Biochemist: The target is a cytidyltransferase-like domain-containing protein from the Parcubacteria group.

Target sequence: MLPDTIAEPIKGKKVMVFGVFDGLHEGHRSFLSQARGLGDYVIAVVARDEVVEKLKGRSPLRPLESRIEELRKSGVIGEAVAGDTEPGRYSMVEAHRPAVIAFGYDQDALRADFMSRLDRFDFQIDVLVLKSFEPEKYHSSRMR

Starting minibinder: SLEDLIERLKELKEWFEEILEKRDEGEISPNEFRDAKYYAMGAHQYLLRKALEEAEDEEDEELLEELEEVVEELEEALSQ

Predicted structure:
Amino acid sequence: MLPDTIAEPIKGKKVMVFGVFDGLHEGHRSFLSQARGLGDYVIAVVARDEVVEKLKGRSPLRPLESRIEELRKSGVIGEAVAGDTEPGRYSMVEAHRPAVIAFGYDQDALRADFMSRLDRFDFQIDVLVLKSFEPEKYHSSRMR
Amino acid sequence: SLEDLIERLKELKEWFEEILEKRDEGEISPNEFRDAKYYAMGAHQYLLRKALEEAEDEEDEELLEELEEVVEELEEALSQ
């Protein structure tokens, strides 16, 4: 467990992330665990089926409610909420007022769109890009 | 302050070094280690970002060296 003093600059900060989250896999867990390091409370904004279809040309494999439910049961986030019905609205950002928004390295277009609208918000938001990370195998147990 | 952020980075480094010891002694599972490592990477990215912002106008060379040292040590620990 982290010492309480490490949590001071992060403590009390809401972290918001965006994604389709169409079936949680290790990449999602990695991303969400990193997001937890940015603050005490992670809010995952889950893209609605119609928005995914509009942007990607096909529906997600799982409906919105199933994707949200899987996130809630995962134990790695504080809250999962539905995104806007239209891309570019970012209403959950205004509603939740996160101190930090984190994007994956593969979300450059979404990050660019959000950044183009950043001046709409009357509060400070730190925007970070989290690294794609595959855990390196630590060597001690392998060297036996 | 930069001093406070350096102290937070040191605490994160010490915490993760304990995680490495527990892994090496078999006291945590591979999944627990993975989650702890990702968490530490996230905290490191945030603290470093804030520390570099504070360091931009910092004139105390001793403090800047201290930041550089702790960042190197933490990144080395995280590479394991």

Structural biologist: Every complex here is a computer model, so the structures and binding outcomes are predictions rather than measurements.

Biochemist: Tighter or looser binding after E11D in the binder?

Structural biologist: Neither, really, in the prediction. E11, on helix 1, only grazes the target's T5 and I6. The shorter aspartate makes no lasting contact, while binder W15 picks up I6. Little seems to depend on E11, and the starting design remains the reference.

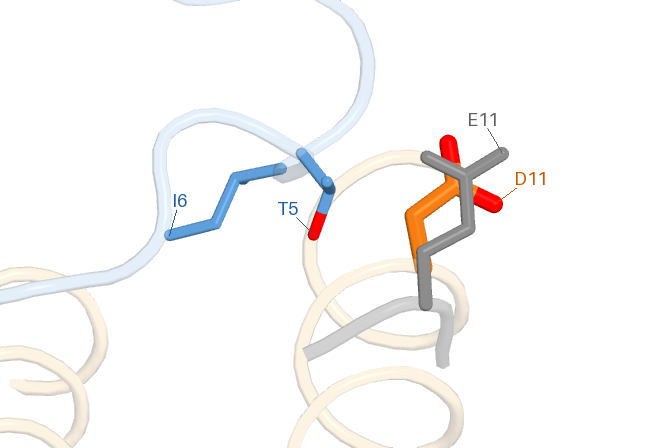
E11D near target T5 and I6, with the old side chain gray, the new one orange and target residues blue. Here and below, any dashes link polar atoms that lie close in one sampled model; the description keeps to bonds found in a majority of the models.

Biochemist: Is R34T with Y39L a gain-of-affinity pair?

Structural biologist: No, predicted affinity falls. Both sit on helix 2. R34 forms a salt bridge with target E26, which the short, neutral threonine hardly reaches. Leucine at 39 keeps target L2 and R36 but exchanges G37 for M1. The lost charge pair is a plausible cause, though the pair's effects can't be separated.

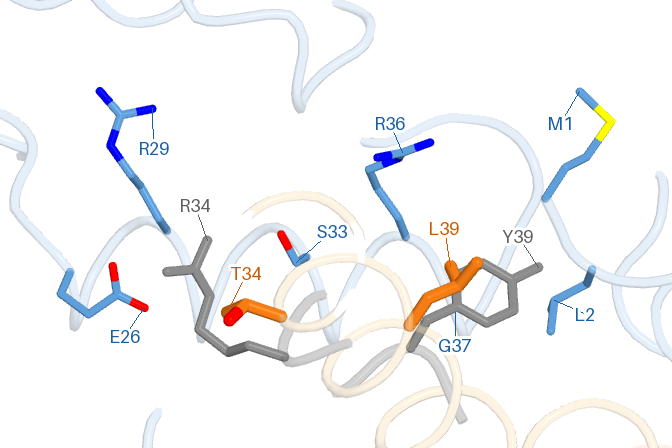
R34T and Y39L with target M1, L2, E26, R29, S33, R36 and G37.

Biochemist: Does binding get worse or better with L12Y, F33I and Y46F?

Structural biologist: Much worse, most likely: the model finds no reliable way to dock this candidate. In the reference, L12 brushes target I6, F33 has no lasting target contact, and Y46 lies against target I10 and K13. Without a credible complex, I can't single out a cause.

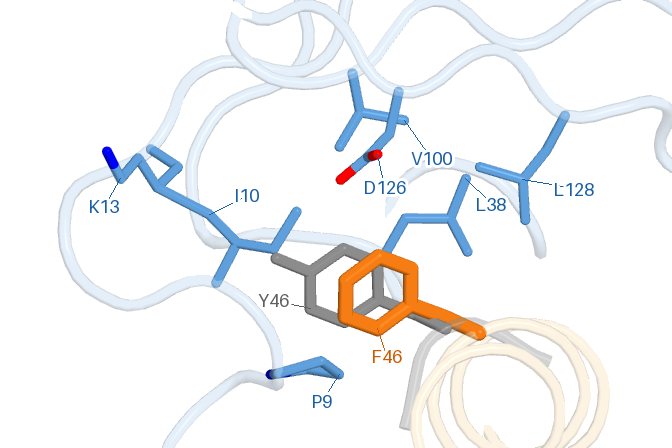
Y46F with target P9, I10, K13, L38, V100, D126 and L128.

Biochemist: Tighter or looser with Y39E alone?

Structural biologist: About the same, by the model. The tyrosine rests on target L2, R36 and G37; glutamate touches M1 and L2 instead. An aromatic ring appears dispensable here, but the reference stays.

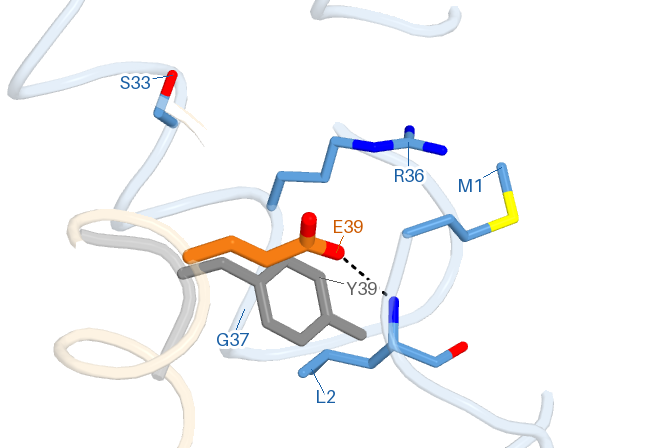
Y39E with target M1, L2, S33, R36 and G37.

Biochemist: Do Y38D and M41T together raise affinity?

Structural biologist: Yes, predicted affinity improves, and this becomes the reference. Both helix 2 residues originally lean on target F133, with Y38 also hydrogen-bonding to its backbone. Those contacts go. Aspartate stays against target S30, S33 and Q34 and now hydrogen-bonds to S30, while threonine just skims Q34 and K131.

Elsewhere, binder D35 gains a salt bridge to target R29, and binder Q45 a hydrogen bond to the target's V129 backbone. Smaller side chains may let the helix settle against these polar partners, though neither substitution can take sole credit.

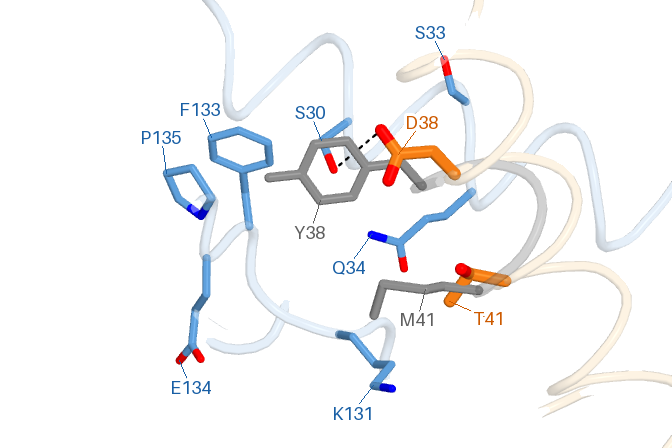
Y38D and M41T with target S30, S33, Q34, K131, F133, E134 and P135.

Biochemist: Is the D35N candidate worse or better?

Structural biologist: Worse, most likely. Asparagine is about the same size but uncharged, so the salt bridge to target R29 gives way to a faint touch on S33. Binder Y39 also loses target L2, and new contacts from binder R8 and R49 don't compensate. The negative charge seems to matter.

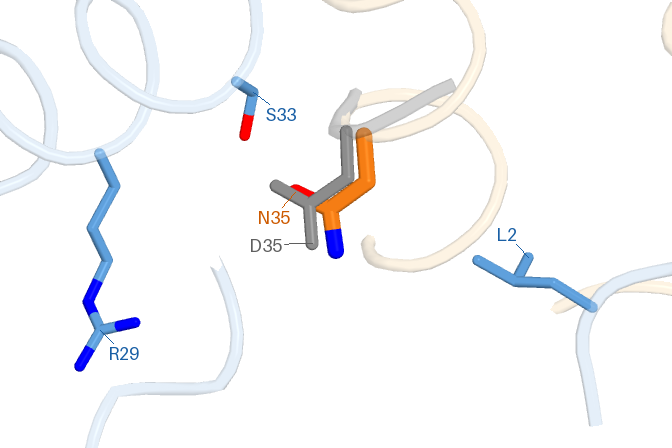
D35N with target L2, R29 and S33.

Biochemist: Tighter or looser after E18M?

Structural biologist: Tighter, the model says. Neither side chain at this helix 1 position holds a steady target contact in this comparison, so the contacts don't explain the gain. E18M joins the reference.

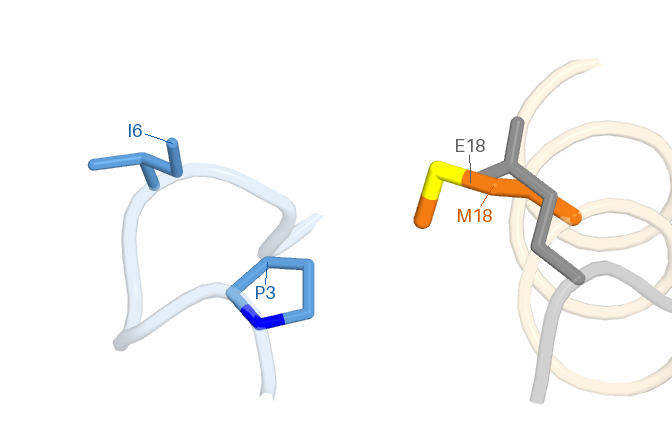
E18M with target P3 and I6.

Biochemist: Is Y39M plus S79N a gain in affinity?

Structural biologist: No, it is predicted to reduce affinity. Y39 now lies against target E8, R36 and G37, whereas methionine touches L2 and R36. Binder Q45 also slips off target L128. Position 79, on helix 3, has no steady target contact either way, but that doesn't rule it out as a cause.

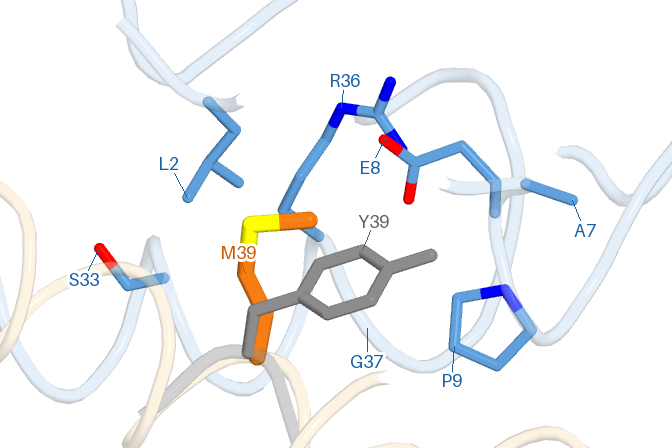
Y39M with target L2, A7, E8, P9, S33, R36 and G37.

Biochemist: What about Q45L with Y46F, worse or better?

Structural biologist: Probably worse. These helix 2 neighbors each lose a hydrogen bond: Q45 to the target's V129 backbone, Y46 to target D126. Leucine moves from target L128 to L130, and phenylalanine still nestles among L38, V100 and nearby residues. Hydrophobic contact alone apparently doesn't replace the amide and hydroxyl, though their separate shares are unclear.

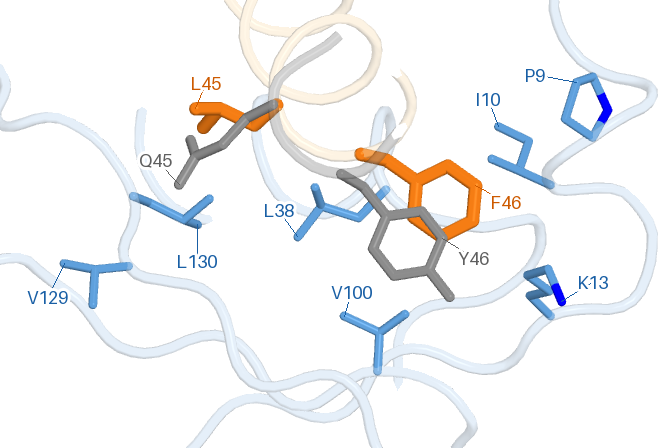
Q45L and Y46F with target P9, I10, K13, L38, V100, V129 and L130.

Biochemist: Tighter or looser with just Q45K?

Structural biologist: Looser, as modeled. Lysine lies along target L128 and V129 but doesn't make the backbone hydrogen bond. That suggests the exposed strand favors the reach and geometry of glutamine's amide over simply any polar side chain.

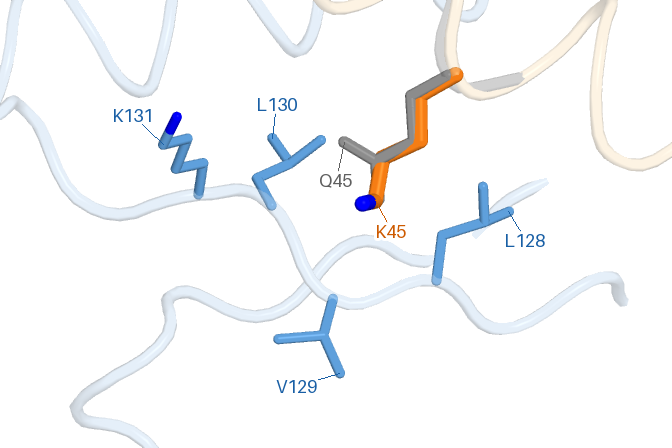
Q45K with target L128, V129, L130 and K131.

Biochemist: Do Y39M, R49W and E72D add up to higher affinity?

Structural biologist: Yes, computed affinity rises, and all three enter the reference. On helix 2, tryptophan gives up arginine's hydrogen bond to the target's V127 backbone but covers D126 as well as L128. M39 rests on target S33 and R36, and position 72, on helix 3, has no lasting target contact before or after. The broad ring is an appealing explanation, since Y39M fared worse in other company, but this candidate doesn't isolate it.

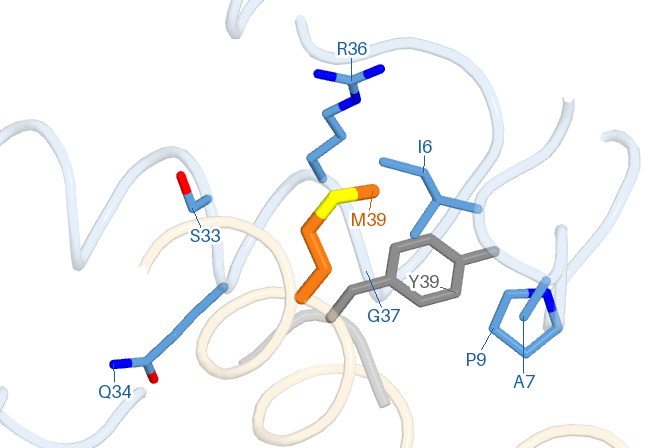
Y39M with target I6, A7, P9, S33, Q34, R36 and G37.

Biochemist: Does binding get worse or better with R8F?

Structural biologist: Far worse, most likely, with no dependable binding orientation. R8, on helix 1, lies against target P9 and hydrogen-bonds to its backbone. Phenylalanine has no donor for that bond, so it may remove an anchor on this loop.

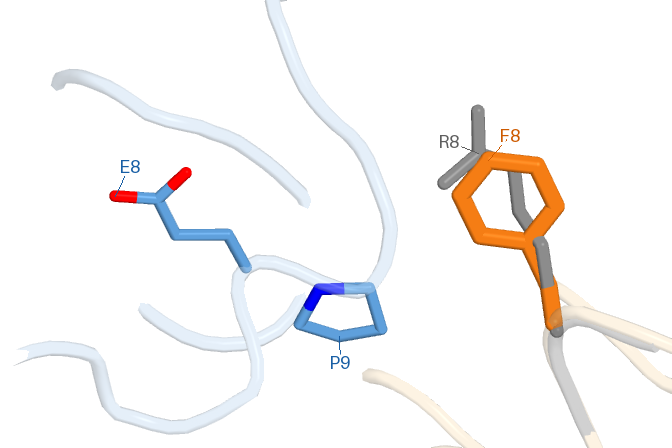
R8F, laid onto the reference's pose, with target E8 and P9.

Biochemist: Tighter or looser after E32S and Q45F?

Structural biologist: Much looser, in the prediction. E32 only brushes target M1 and L2, and serine makes no steady contact. Phenylalanine at 45 keeps target L128 but loses the V129 hydrogen bond. The binder shifts, and its W15 leaves target P3. This fits the other replacements of Q45, although E32S may contribute.

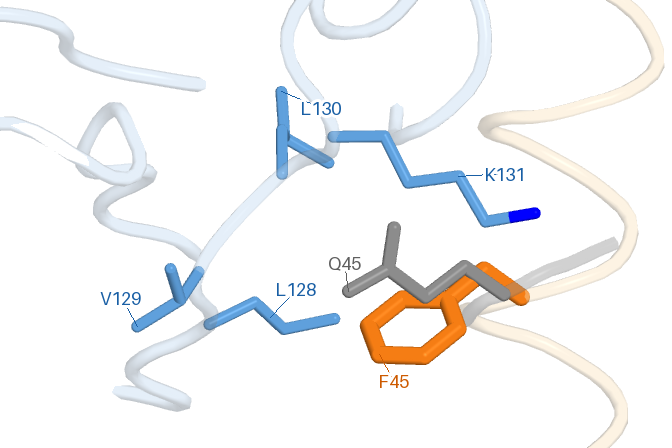
Q45F with target L128, V129, L130 and K131.

Biochemist: Is D38P with L78D a gain-of-affinity combination?

Structural biologist: No, predicted affinity drops sharply. Proline loses the hydrogen bond to target S30 and touches only S33, while binder Q45 switches its bond from target V129 to Q34. Position 78 has no steady target contact in either form. Proline could distort helix 2, and a charge replacing leucine could unsettle helix 3, so either may be responsible.

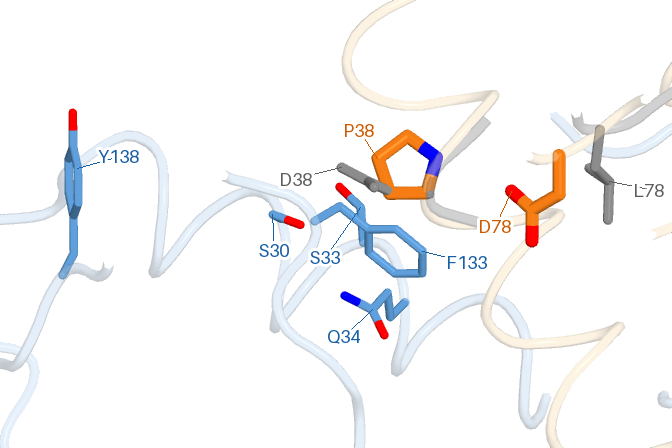
D38P and L78D with target S30, S33, Q34, F133 and Y138.

Biochemist: Worse or better with L48E?

Structural biologist: Most likely neither. L48, on helix 2, grazes target R142, and glutamate forms no lasting pair with it. The binder repositions: its L12 meets target P9, M39 meets E8, and W15 trades P3 for a hydrogen bond to the A7 backbone. These changes may offset one another, and the reference is unchanged.

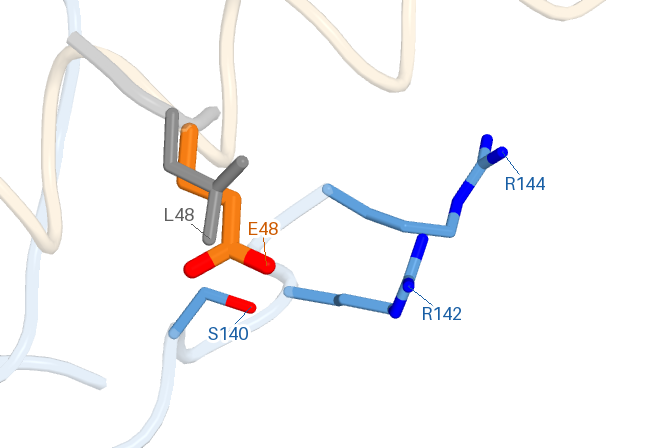
L48E with target S140, R142 and R144.

Biochemist: Tighter or looser after W49F?

Structural biologist: Far looser, by the model. The smaller ring keeps target L128 but loses D126. The binder shifts, bringing its L12 onto target I6 and breaking Q45's bond to target V129. Aromatic character alone seems insufficient; the greater reach or the nitrogen that tryptophan and the earlier arginine both offer may matter.

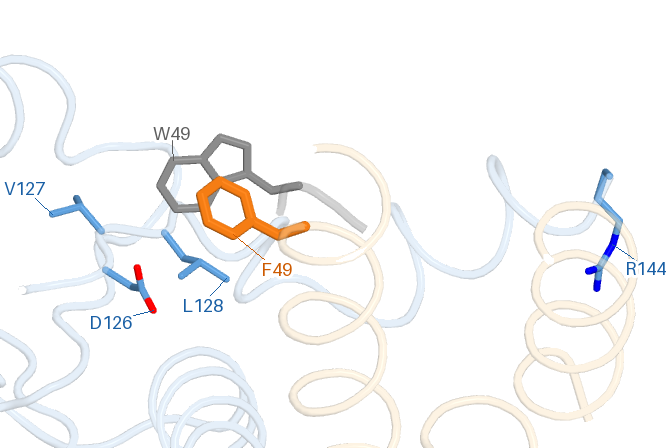
W49F with target D126, V127, L128 and R144.

Biochemist: Is G42L a gain-of-affinity substitution?

Structural biologist: No, it is expected to reduce affinity greatly, and no trustworthy complex emerges. G42, on helix 2, makes glancing contact with target Q34, G37 and L38. With the helices so close, there is probably no room for leucine.

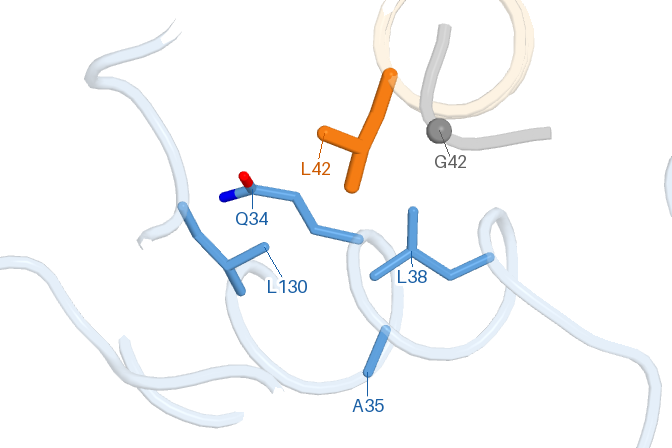
G42L with target Q34, A35, L38 and L130.

Biochemist: Does binding get worse or better with R8Q, D35N and L47I?

Structural biologist: Worse, most likely. Glutamine still touches target P9 but loses the backbone hydrogen bond. Asparagine exchanges the salt bridge with target R29 for a hydrogen bond to S33. Isoleucine at 47 only skims target I10, where leucine sat firmly. D35N is unfavorable alone, but the others may add to the loss.

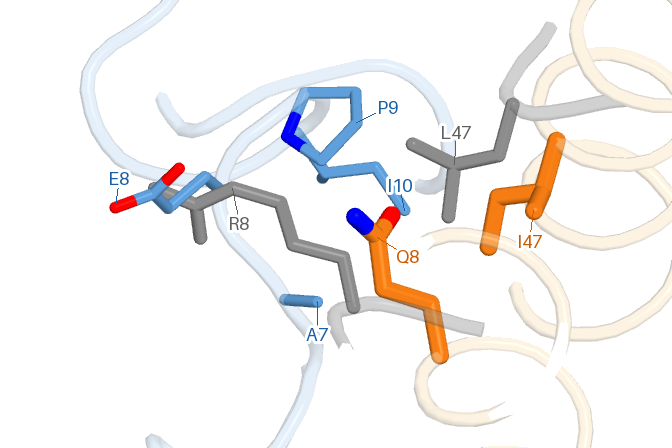
R8Q and L47I with target A7, E8, P9 and I10.

Biochemist: Which design is best overall?

Structural biologist: The one carrying E18M, Y38D, Y39M, M41T, R49W and E72D. It is predicted to bind far better than the start, with a confidently modeled interface.

Final minibinder: SLEDLIERLKELKEWFEMILEKRDEGEISPNEFRDAKDMATGAHQYLLWKALEEAEDEEDEELLEELEEVVDELEEALSQ

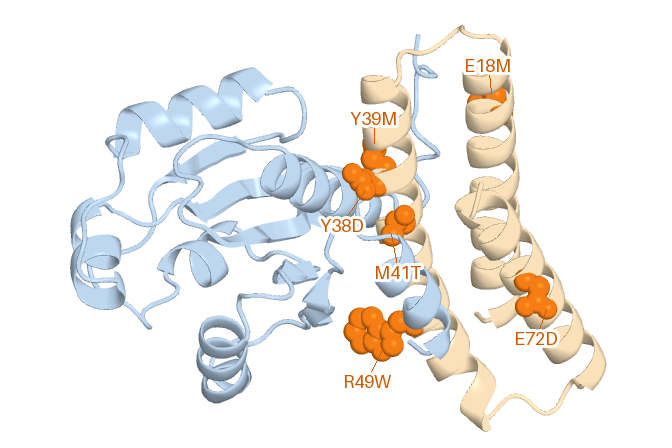
The whole final complex, target pale blue and binder pale orange, with side chains that differ from the start as orange spheres.

Biochemist: So what does this target want from a binder?

Structural biologist: The predictions favor a helix 2 that matches two surfaces. Along the target's helix, it wants complementary charges and a short polar group: binder R34 for E26, D35 for R29, and D38 for S30. Along the target's strand, it wants Q45's amide on the V129 backbone, Y46 sitting among hydrophobic residues with its hydroxyl on D126, and a broad W49 over D126 and L128. Between the two, glycine at 42 seems to allow a close approach.

On the target's N-terminal loop, the models favor binder R8 hydrogen-bonding to P9, with hydrophobic W15 and M18 against P3 and L47 against I10. Binder K50 and E75 also form salt bridges with target D126 and R142, though their contributions are untested.

Binder positions 11, 39 and 48 look more tolerant. The predictions argue against neutralizing D35, replacing Q45, putting phenylalanine at 8 or 49, or adding bulk at 42. With less certainty, they also discourage removing R34's charge or Y46's hydroxyl, and placing proline within helix 2.